Mutating a nanobody against a Bifidobacterium serine-threonine protein kinase

The target is a serine-threonine protein kinase from Bifidobacterium, possibly just one domain of it. The modelled site spans several strands and a neighbouring helix.

Target sequence: MFTGADDDVTIRVWGANNVNADTPSSALDAYCAKHDVSYRSLGENSFVATWEESGTIVYVRELVSDGVVRAVWIECPSSASDRGNAIVEQVVPTFKALG

Starting nanobody: QVQLQESGGGLVQAGGSLRLSCAASGFTISSYVMGWYRQAPGKEREFVAAIAGDGLTNYADSVKGRFTISRDNAKNTVYLQMNSLKPEDTAVYYCAAARYMIPGRPSYWGQGTQVTVSS

Modelled complex:
């Protein structure tokens, strides 16, 4: 797991073997079962979920394949959403457009 | 200065099709979650469809299978292909741009284009 922080923004990046045989849909459902997900998008090989809980906004994106899961998790206080957005905007172009 | 300019609205018979366009200036659409919302008279503005810079899409249940959102990054333009239109699709359709962390709260809105579906 890789973590980075800029004052009040946390970034976590990881990769793992897909030992549970998740699809993008099943992996997204697991987040929805644990969190009050306010926005979600689902693609063939990936998903995005966002939520806000206890004053913290979370953005998570996963690339889910038969063998490997790769993920980025960005979180910040709701008061720092502009800085969180700036980081997500830098990440999205480099994390592979699937369309 | 940021602008979103919708076009393509009009009057169409039920079962027909329309394609809406939204040309963006002052920012790059690939850096935003681009979306379409609509508002019928006397109702709240409601979500229709969104597309993120990576191509992931999200649709309201009422339009799934009938509407398709797409983008052309070279033209900085987002489209909404609306098929199998119903009278209940009658509304002003707004293009919107939102930040990835808060995709449900758009930062920029277009002026809207009227879509009217007659029986």
């Amino acid at each position: 797991m890789f973590t980075g922080a800029d004052d009040d923004v946390t970034i976590r990046v990881w990769g793992a073997n897909n030992v549970n045989a998740d699809t993008p849909s099943s992996a997204l459902d697991a987040y929805c079962a644990k969190h009050d997900v306010s926005y979600r998008s689902l693609g063939e090989n990936s998903f995005v979920a966002t939520w806000e809980e206890s004053g913290t906004i979370v953005y998570v994106r996963e690339l889910v394949s038969d063998g490997v899961v790769r993920a980025v998790w960005i979180e910040c206080p709701s008061s720092a959403s502009d800085r969180g957005n700036a980081i997500v905007e830098q990440v999205v172009p480099t994390f592979k457009a699937l369309g | 200065q940021v602008q979103l300019q919708e076009s393509g609205g009009g009057l169409v018979q039920a079962g027909g099709s329309l394609r809406l366009s939204c040309a963006a200036s002052g920012f790059t659409i690939s850096s935003y979650v681009m979306g379409w919302y609509r508002q019928a008279p006397g109702k709240e503005r409601e979500f229709v469809a969104a597309i993120a810079g990576d191509g992931l899409t999200n649709y309201a249940d009422s339009v799934k299978g009938r509407f398709t959102i797409s983008r052309d990054n070279a033209k900085n333009t987002v489209y909404l292909q609306m098929n199998s239109l119903k009278p209940e699709d009658t509304a002003v359709y707004y293009c919107a741009a939102a930040r990835y962390m808060i995709p449900g709260r758009p930062s920029y809105w277009g002026q809207g284009t009227q879509v009217t579906v007659s029986s």

All structures here are computed, as is every verdict on whether a mutation strengthens, weakens or maintains binding; nothing is measured. Residues are numbered sequentially along each chain, without an antibody numbering scheme.

At the start, the binder's CDR2 loop lies against the strands, while CDR3 reaches both strands and helix. Each variant is made from and compared with the current lead, the best design so far, which is initially the starting nanobody.

What happens when the binder's CDR3 takes the mutation Y100F?

Prediction: The variant ranks worse. Binder Y100 rests against V88, E89 and V92 on the target helix, and its backbone hydrogen-bonds to target N85. Phenylalanine keeps the ring and lacks only the hydroxyl, which suggests that this group matters. The variant has no reliable pose, so its contacts cannot show why.

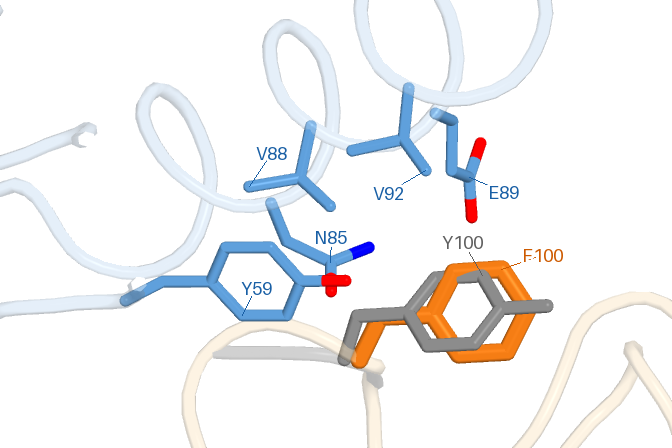
Y100F, with the old side chain in gray, the new one in orange, and target Y59, N85, V88, E89 and V92 in blue. These views use one predicted model apiece and draw its polar contacts as dashes; the description keeps to bonds found in a majority of the models.

How does the binder fare with G53D in CDR2 and R99E in CDR3?

Prediction: It ranks worse. Binder G53 has no stable partner, whereas R99 touches target N85 and forms a salt bridge with E89. Reversing that charge plausibly turns attraction into repulsion, but the variant cannot be placed with confidence, and either mutation could be responsible.

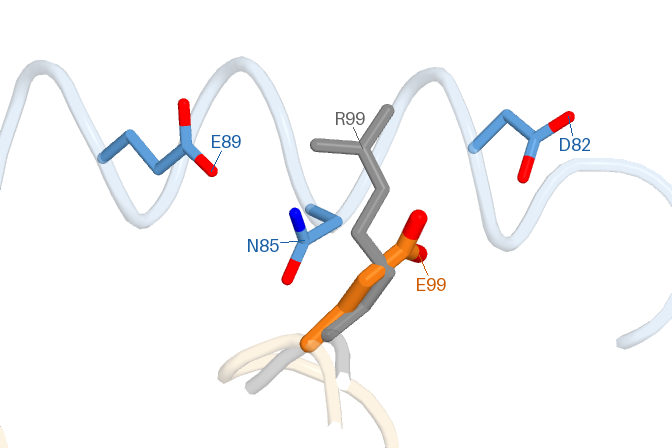
R99E beside target D82, N85 and E89.

What does M101T in CDR3 do?

Prediction: This variant ranks worse. Binder M101 reaches between the target's strand residues I57 and Y59 and helix residues G84, N85 and V88. Short, branched threonine probably cannot fill this largely nonpolar pocket, although no dependable structure emerges to confirm it.

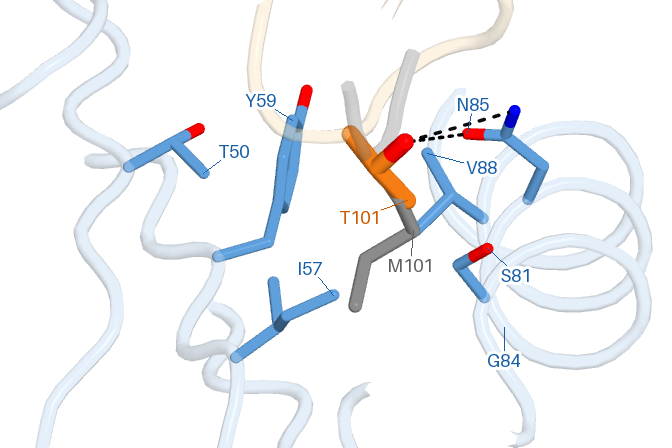
M101T among target I57, Y59, G84, N85 and V88.

What follows from pairing T57L in CDR2 with R105Y in CDR3?

Prediction: The pair ranks worse. Binder T57 only grazes target S41 and L42, and binder R105 only grazes target E52. Losing a positive charge near a glutamate might hurt, but the new pose is uncertain, and such light contacts do not settle the cause.

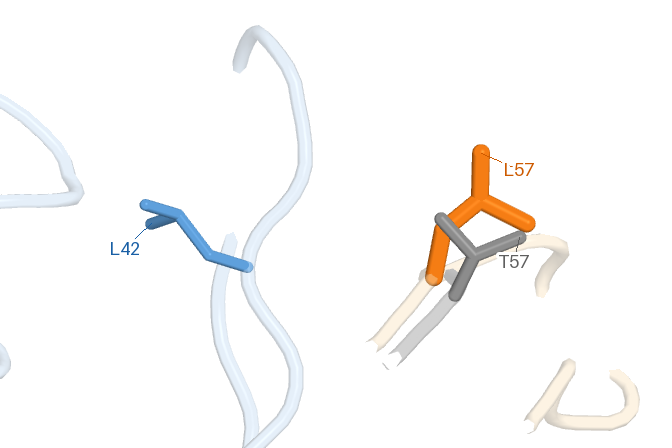
T57L next to target L42.

How does N58S in CDR2, together with I102T in CDR3, compare?

Prediction: It ranks better, and both mutations are carried forward. Binder S58 keeps the asparagine's hydrogen bond to the backbone of target R40 and also settles against Y39 and S41. Binder T102, like the isoleucine, just brushes target I57 and N85. Elsewhere, binder D54 gains contact with target V92, and binder M101 with target C76. The smaller serine may let CDR2 sit closer to the strand, but neither mutation is tested alone.

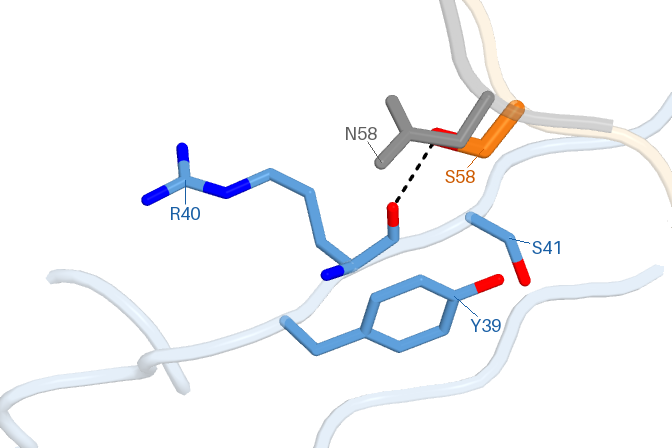
N58S with target Y39, R40 and S41.

What is the effect of adding a side chain in CDR3 through G104N?

Prediction: The variant ranks better and becomes the current lead. Binder G104 makes no lasting contact, and N104 only skims target S38, while the recently gained contacts with target V92 and C76 disappear. The contacts do not explain the improvement; asparagine might simply restrain the loop more than glycine does.

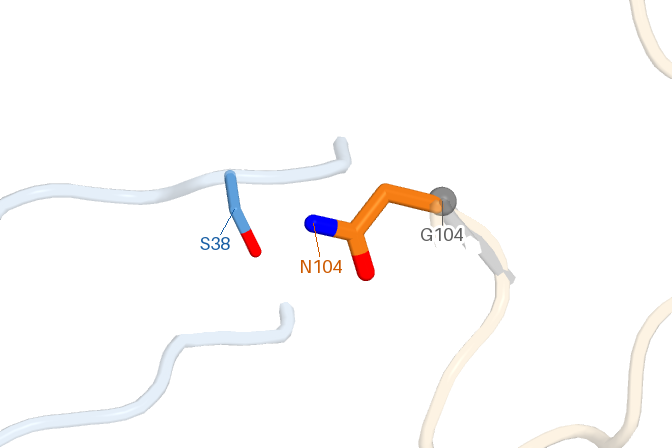
G104N near target S38.

What if D54I in CDR2 is combined with the reversion T102I in CDR3?

Prediction: The combination ranks worse. Binder I54 lies against target R61 and V92 but cannot form the aspartate's salt bridge to R61. Binder I102 meets target I57 more firmly than threonine does. The added nonpolar contact may not make up for leaving R61 without an acidic partner, though the reversion could also contribute.

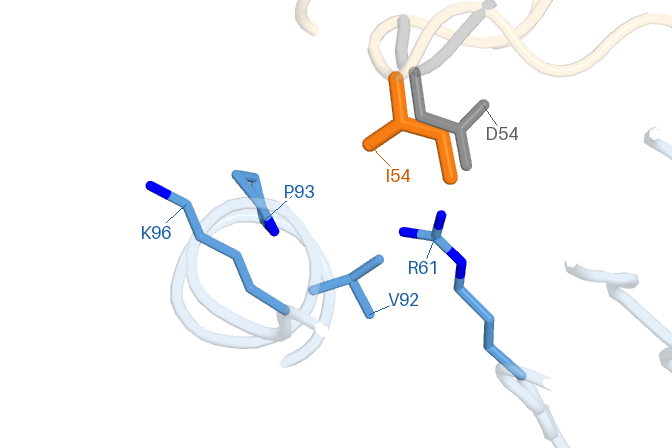
D54I with target R61, V92, P93 and K96.

How do the adjacent CDR3 mutations P103E and N104D perform?

Prediction: Together they rank worse. Binder P103 sits against target Y39 and T50; E103 hydrogen-bonds to Y39 but leaves T50. Binder D104 turns a faint contact with target S38 into a hydrogen bond. Other contacts shift too: binder Y100 gains packing, while CDR2 gains it at target V92 but loses it at Y39, F47 and R61. The new hydrogen bonds may not repay that rearrangement and the cost of drawing charged groups out of water.

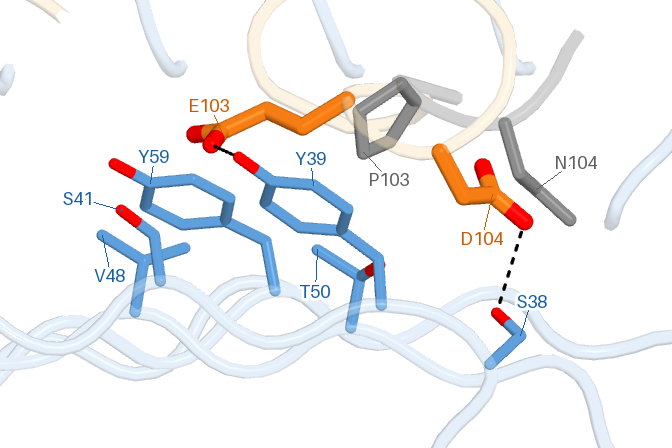
P103E and N104D with target S38, Y39, S41, V48, T50 and Y59.

What comes of removing a methyl group from CDR2 with A52G?

Prediction: The design ranks better, so A52G joins the current lead. Neither alanine nor glycine here engages the target steadily. Binder L56 picks up target L42 and binder Y100 packs against target E89, while binder D54 loses its salt bridge to target R61. The benefit looks indirect, perhaps because glycine lets the loop settle differently.

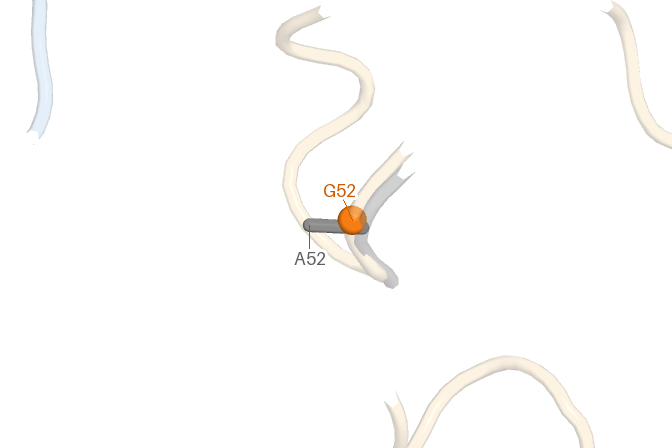
A52G, with no target residue close enough to be drawn.

Where does L56Q in CDR2 rank?

Prediction: It ranks worse than the current lead. Binder L56 covers target S41, L42, F47 and V48, whereas glutamine keeps only S41 and L42. The backbone hydrogen bond from binder T57 to target L42 also goes, as does CDR2 packing against target Y39. Glutamine seems to give up hydrophobic contact without finding a polar partner of its own.

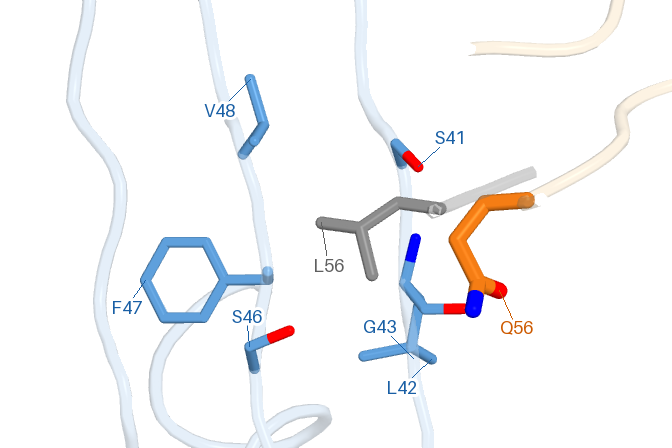
L56Q with target S41, L42, G43, S46, F47 and V48.

How does CDR3 respond to T102W?

Prediction: The variant ranks far worse. Binder T102 lightly touches target I57, S81 and N85, while tryptophan presses against E52, I57 and S81. At the same time, binder M101 loses target I74 and binder A50 loses target Y39. The large ring probably makes its own contacts at the expense of the surrounding fit.

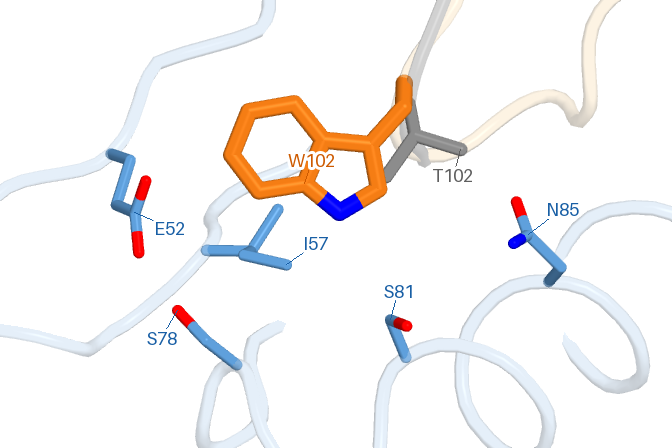
T102W among target E52, I57, S78, S81 and N85.

What happens when M101F puts an aromatic ring in the target's pocket?

Prediction: The result ranks worse. Binder F101 retains most of methionine's neighbours and the backbone hydrogen bond to target N85, exchanging target E75 for C76 and S81. Polar contacts even appear elsewhere, so the contacts offer no clear explanation. A rigid ring may suit the pocket's shape less well than a flexible chain.

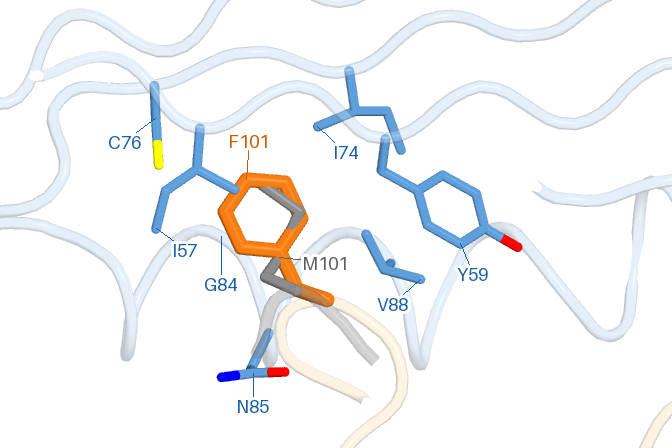
M101F among target I57, Y59, I74, C76, G84, N85 and V88.

What is the outcome of G53W in CDR2 with R99K in CDR3?

Prediction: This pair ranks far worse. In the current lead, binder R99 forms salt bridges to target D82 and E89; lysine keeps only the one to E89. Binder W53 reaches target V92 and P93, which glycine does not, but CDR2 loses contact with target Y39 and V48. Either the added bulk or lysine's more compact charged group could account for the drop.

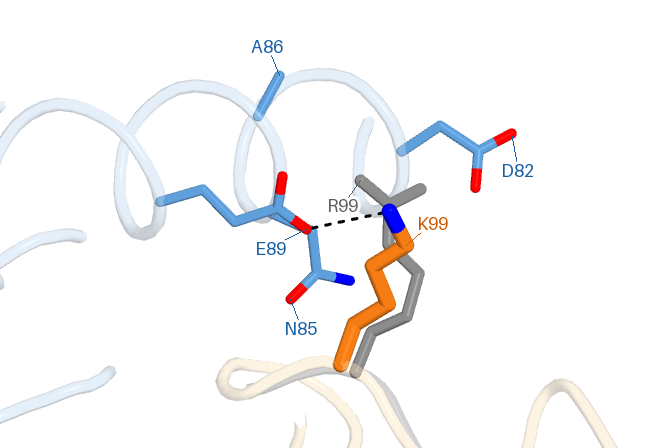
R99K beside target D82, N85, A86 and E89.

How does S58I in CDR2 change the ranking?

Prediction: The variant ranks far worse. Binder S58 fits against target Y39 and S41 and hydrogen-bonds to the R40 backbone. Isoleucine's side chain cannot make that bond and scarcely reaches Y39, and binder L56 comes away from target F47 and V48. A bulky nonpolar residue here appears to push CDR2 off the strands.

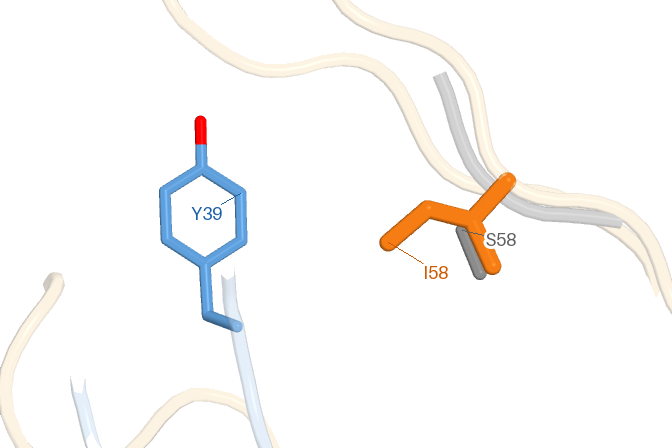
S58I near target Y39, with the old binder laid onto the new pose.

What does R99H do in CDR3?

Prediction: It ranks worse. Binder H99 still touches target N85, but the salt bridges to D82 and E89 are gone. Histidine is shorter than arginine and mostly uncharged at neutral pH, so it is probably a poor match for this acidic face of the helix.

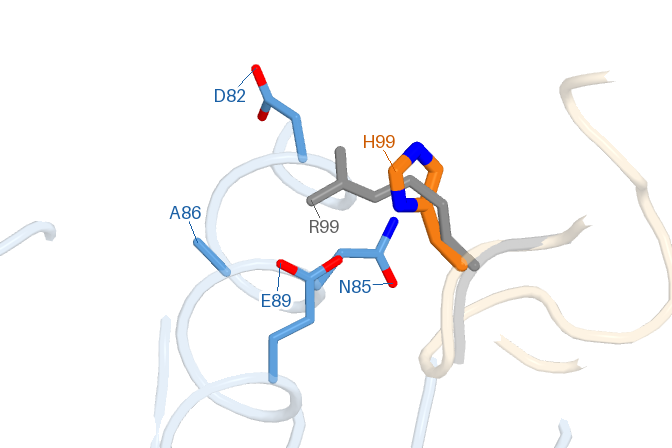
R99H with target D82, N85, A86 and E89.

And what about R99L at the same position?

Prediction: Leucine ranks far worse than the current lead's arginine. It too keeps contact with target N85 and loses the salt bridges, and binder L56 also slips off target V48. Taken with histidine, this suggests that packing at position 99 cannot replace a long, positively charged side chain.

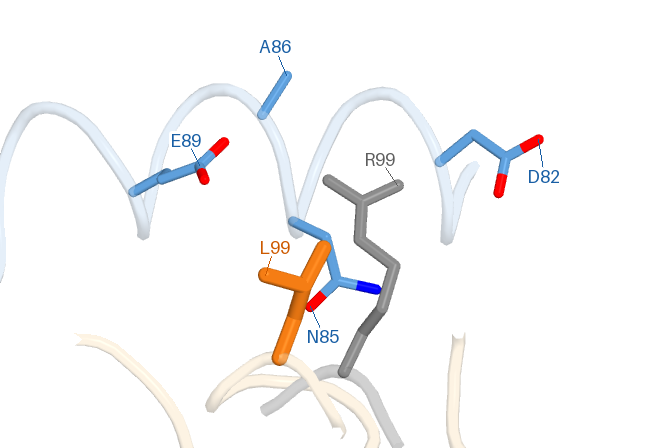
R99L alongside target D82, N85, A86 and E89.

How does the binder fare with M101S in CDR3?

Prediction: It ranks far worse. Binder M101 now contacts target I57, Y59, I74, E75, G84, N85 and V88, and with serine no trustworthy pose is found. As with threonine, the likely reason is that a small polar side chain leaves the pocket unfilled.

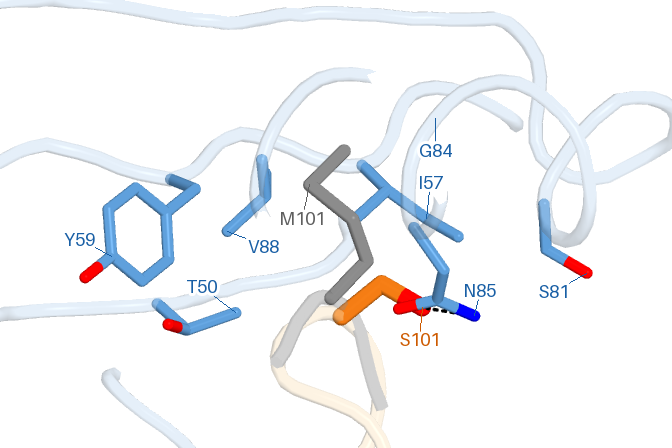
M101S among target I57, Y59, G84, N85 and V88.

What results from P103G in CDR3?

Prediction: The variant ranks worse. Binder P103 leans on target Y39 and T50, whereas glycine holds no stable contact. Binder A50 and S58 also lose target Y39, although contacts form elsewhere with target S38, R61 and E89. Proline probably supplies both a nonpolar surface and a stiff backbone that shapes the loop.

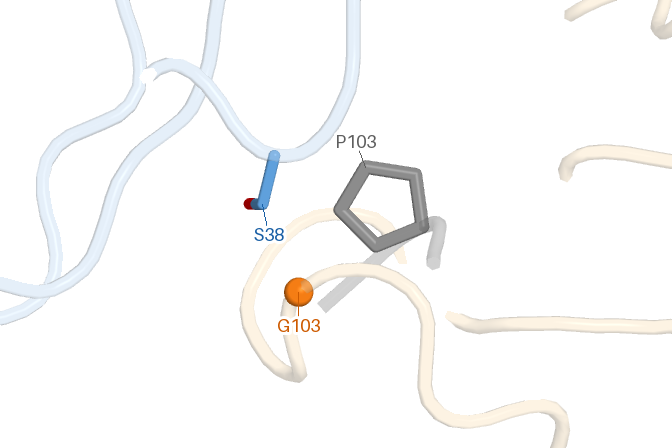
P103G near target S38, with the old binder laid onto the new pose.

What happens when CDR2 takes both D54Q and L56E?

Prediction: The variant ranks far better and becomes the current lead. Binder D54 has only glancing contacts by this stage, while Q54 rests against target R61 and V92. Binder E56 keeps leucine's contacts with target S41, L42, F47 and V48, and adds a hydrogen bond to S46 and a salt bridge to R61. The contrast with L56Q suggests that the charge anchors the side chain while its carbon stem preserves the packing. Because the mutations arrive together, the credit belongs to the pair.

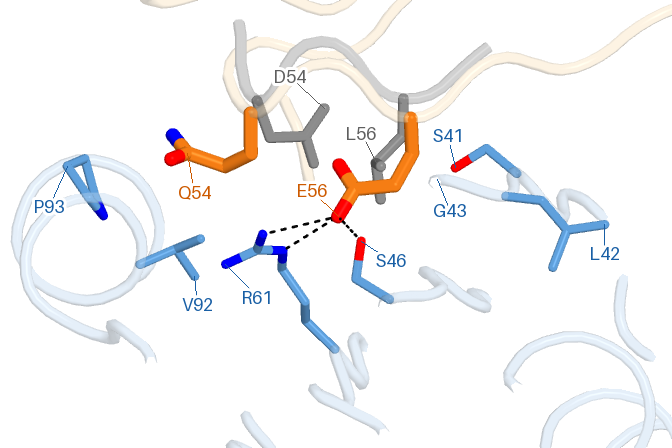
L56E and D54Q with target S41, L42, S46, R61 and V92.

This design is the best overall. It carries A52G, D54Q, L56E, N58S, I102T and G104N, ranks far better than the start, and has a confidently predicted interface.

Final nanobody: QVQLQESGGGLVQAGGSLRLSCAASGFTISSYVMGWYRQAPGKEREFVAAIGGQGETSYADSVKGRFTISRDNAKNTVYLQMNSLKPEDTAVYYCAAARYMTPNRPSYWGQGTQVTVSS

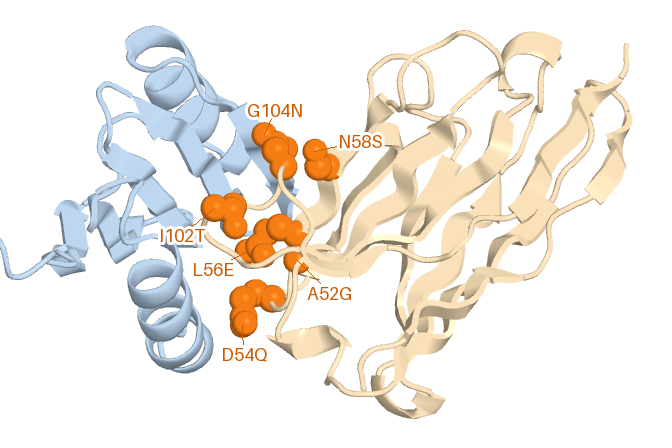
The whole final complex, with the target in pale blue, the binder in pale orange and the side chains that differ from the start as orange spheres.

In CDR3, the predictions favor arginine at binder position 99 to span target D82 and E89, tyrosine at 100 against target Y59 and V88, flexible methionine at 101 in the pocket between helix and strands, and proline at 103 against target Y39 and T50. Polar residues surround these anchors: in the final model, binder T102 hydrogen-bonds to target N85, binder N104 to the backbone of target S38, and binder R105 pairs with target E52.

In CDR2, they favor glycine at 52, glutamine at 54 together with glutamate at 56 to engage target R61 and S46, and a close fit along the strand, where binder T57 and the small, polar S58 hydrogen-bond to the target backbone.

The predictions argue against removing the positive charge at binder position 99, placing a small polar residue or a phenyl ring at 101, giving up the proline at 103, and putting bulky nonpolar residues at 58 or 102. A new contact is worth judging by what it displaces, since several variants gain one and still rank worse.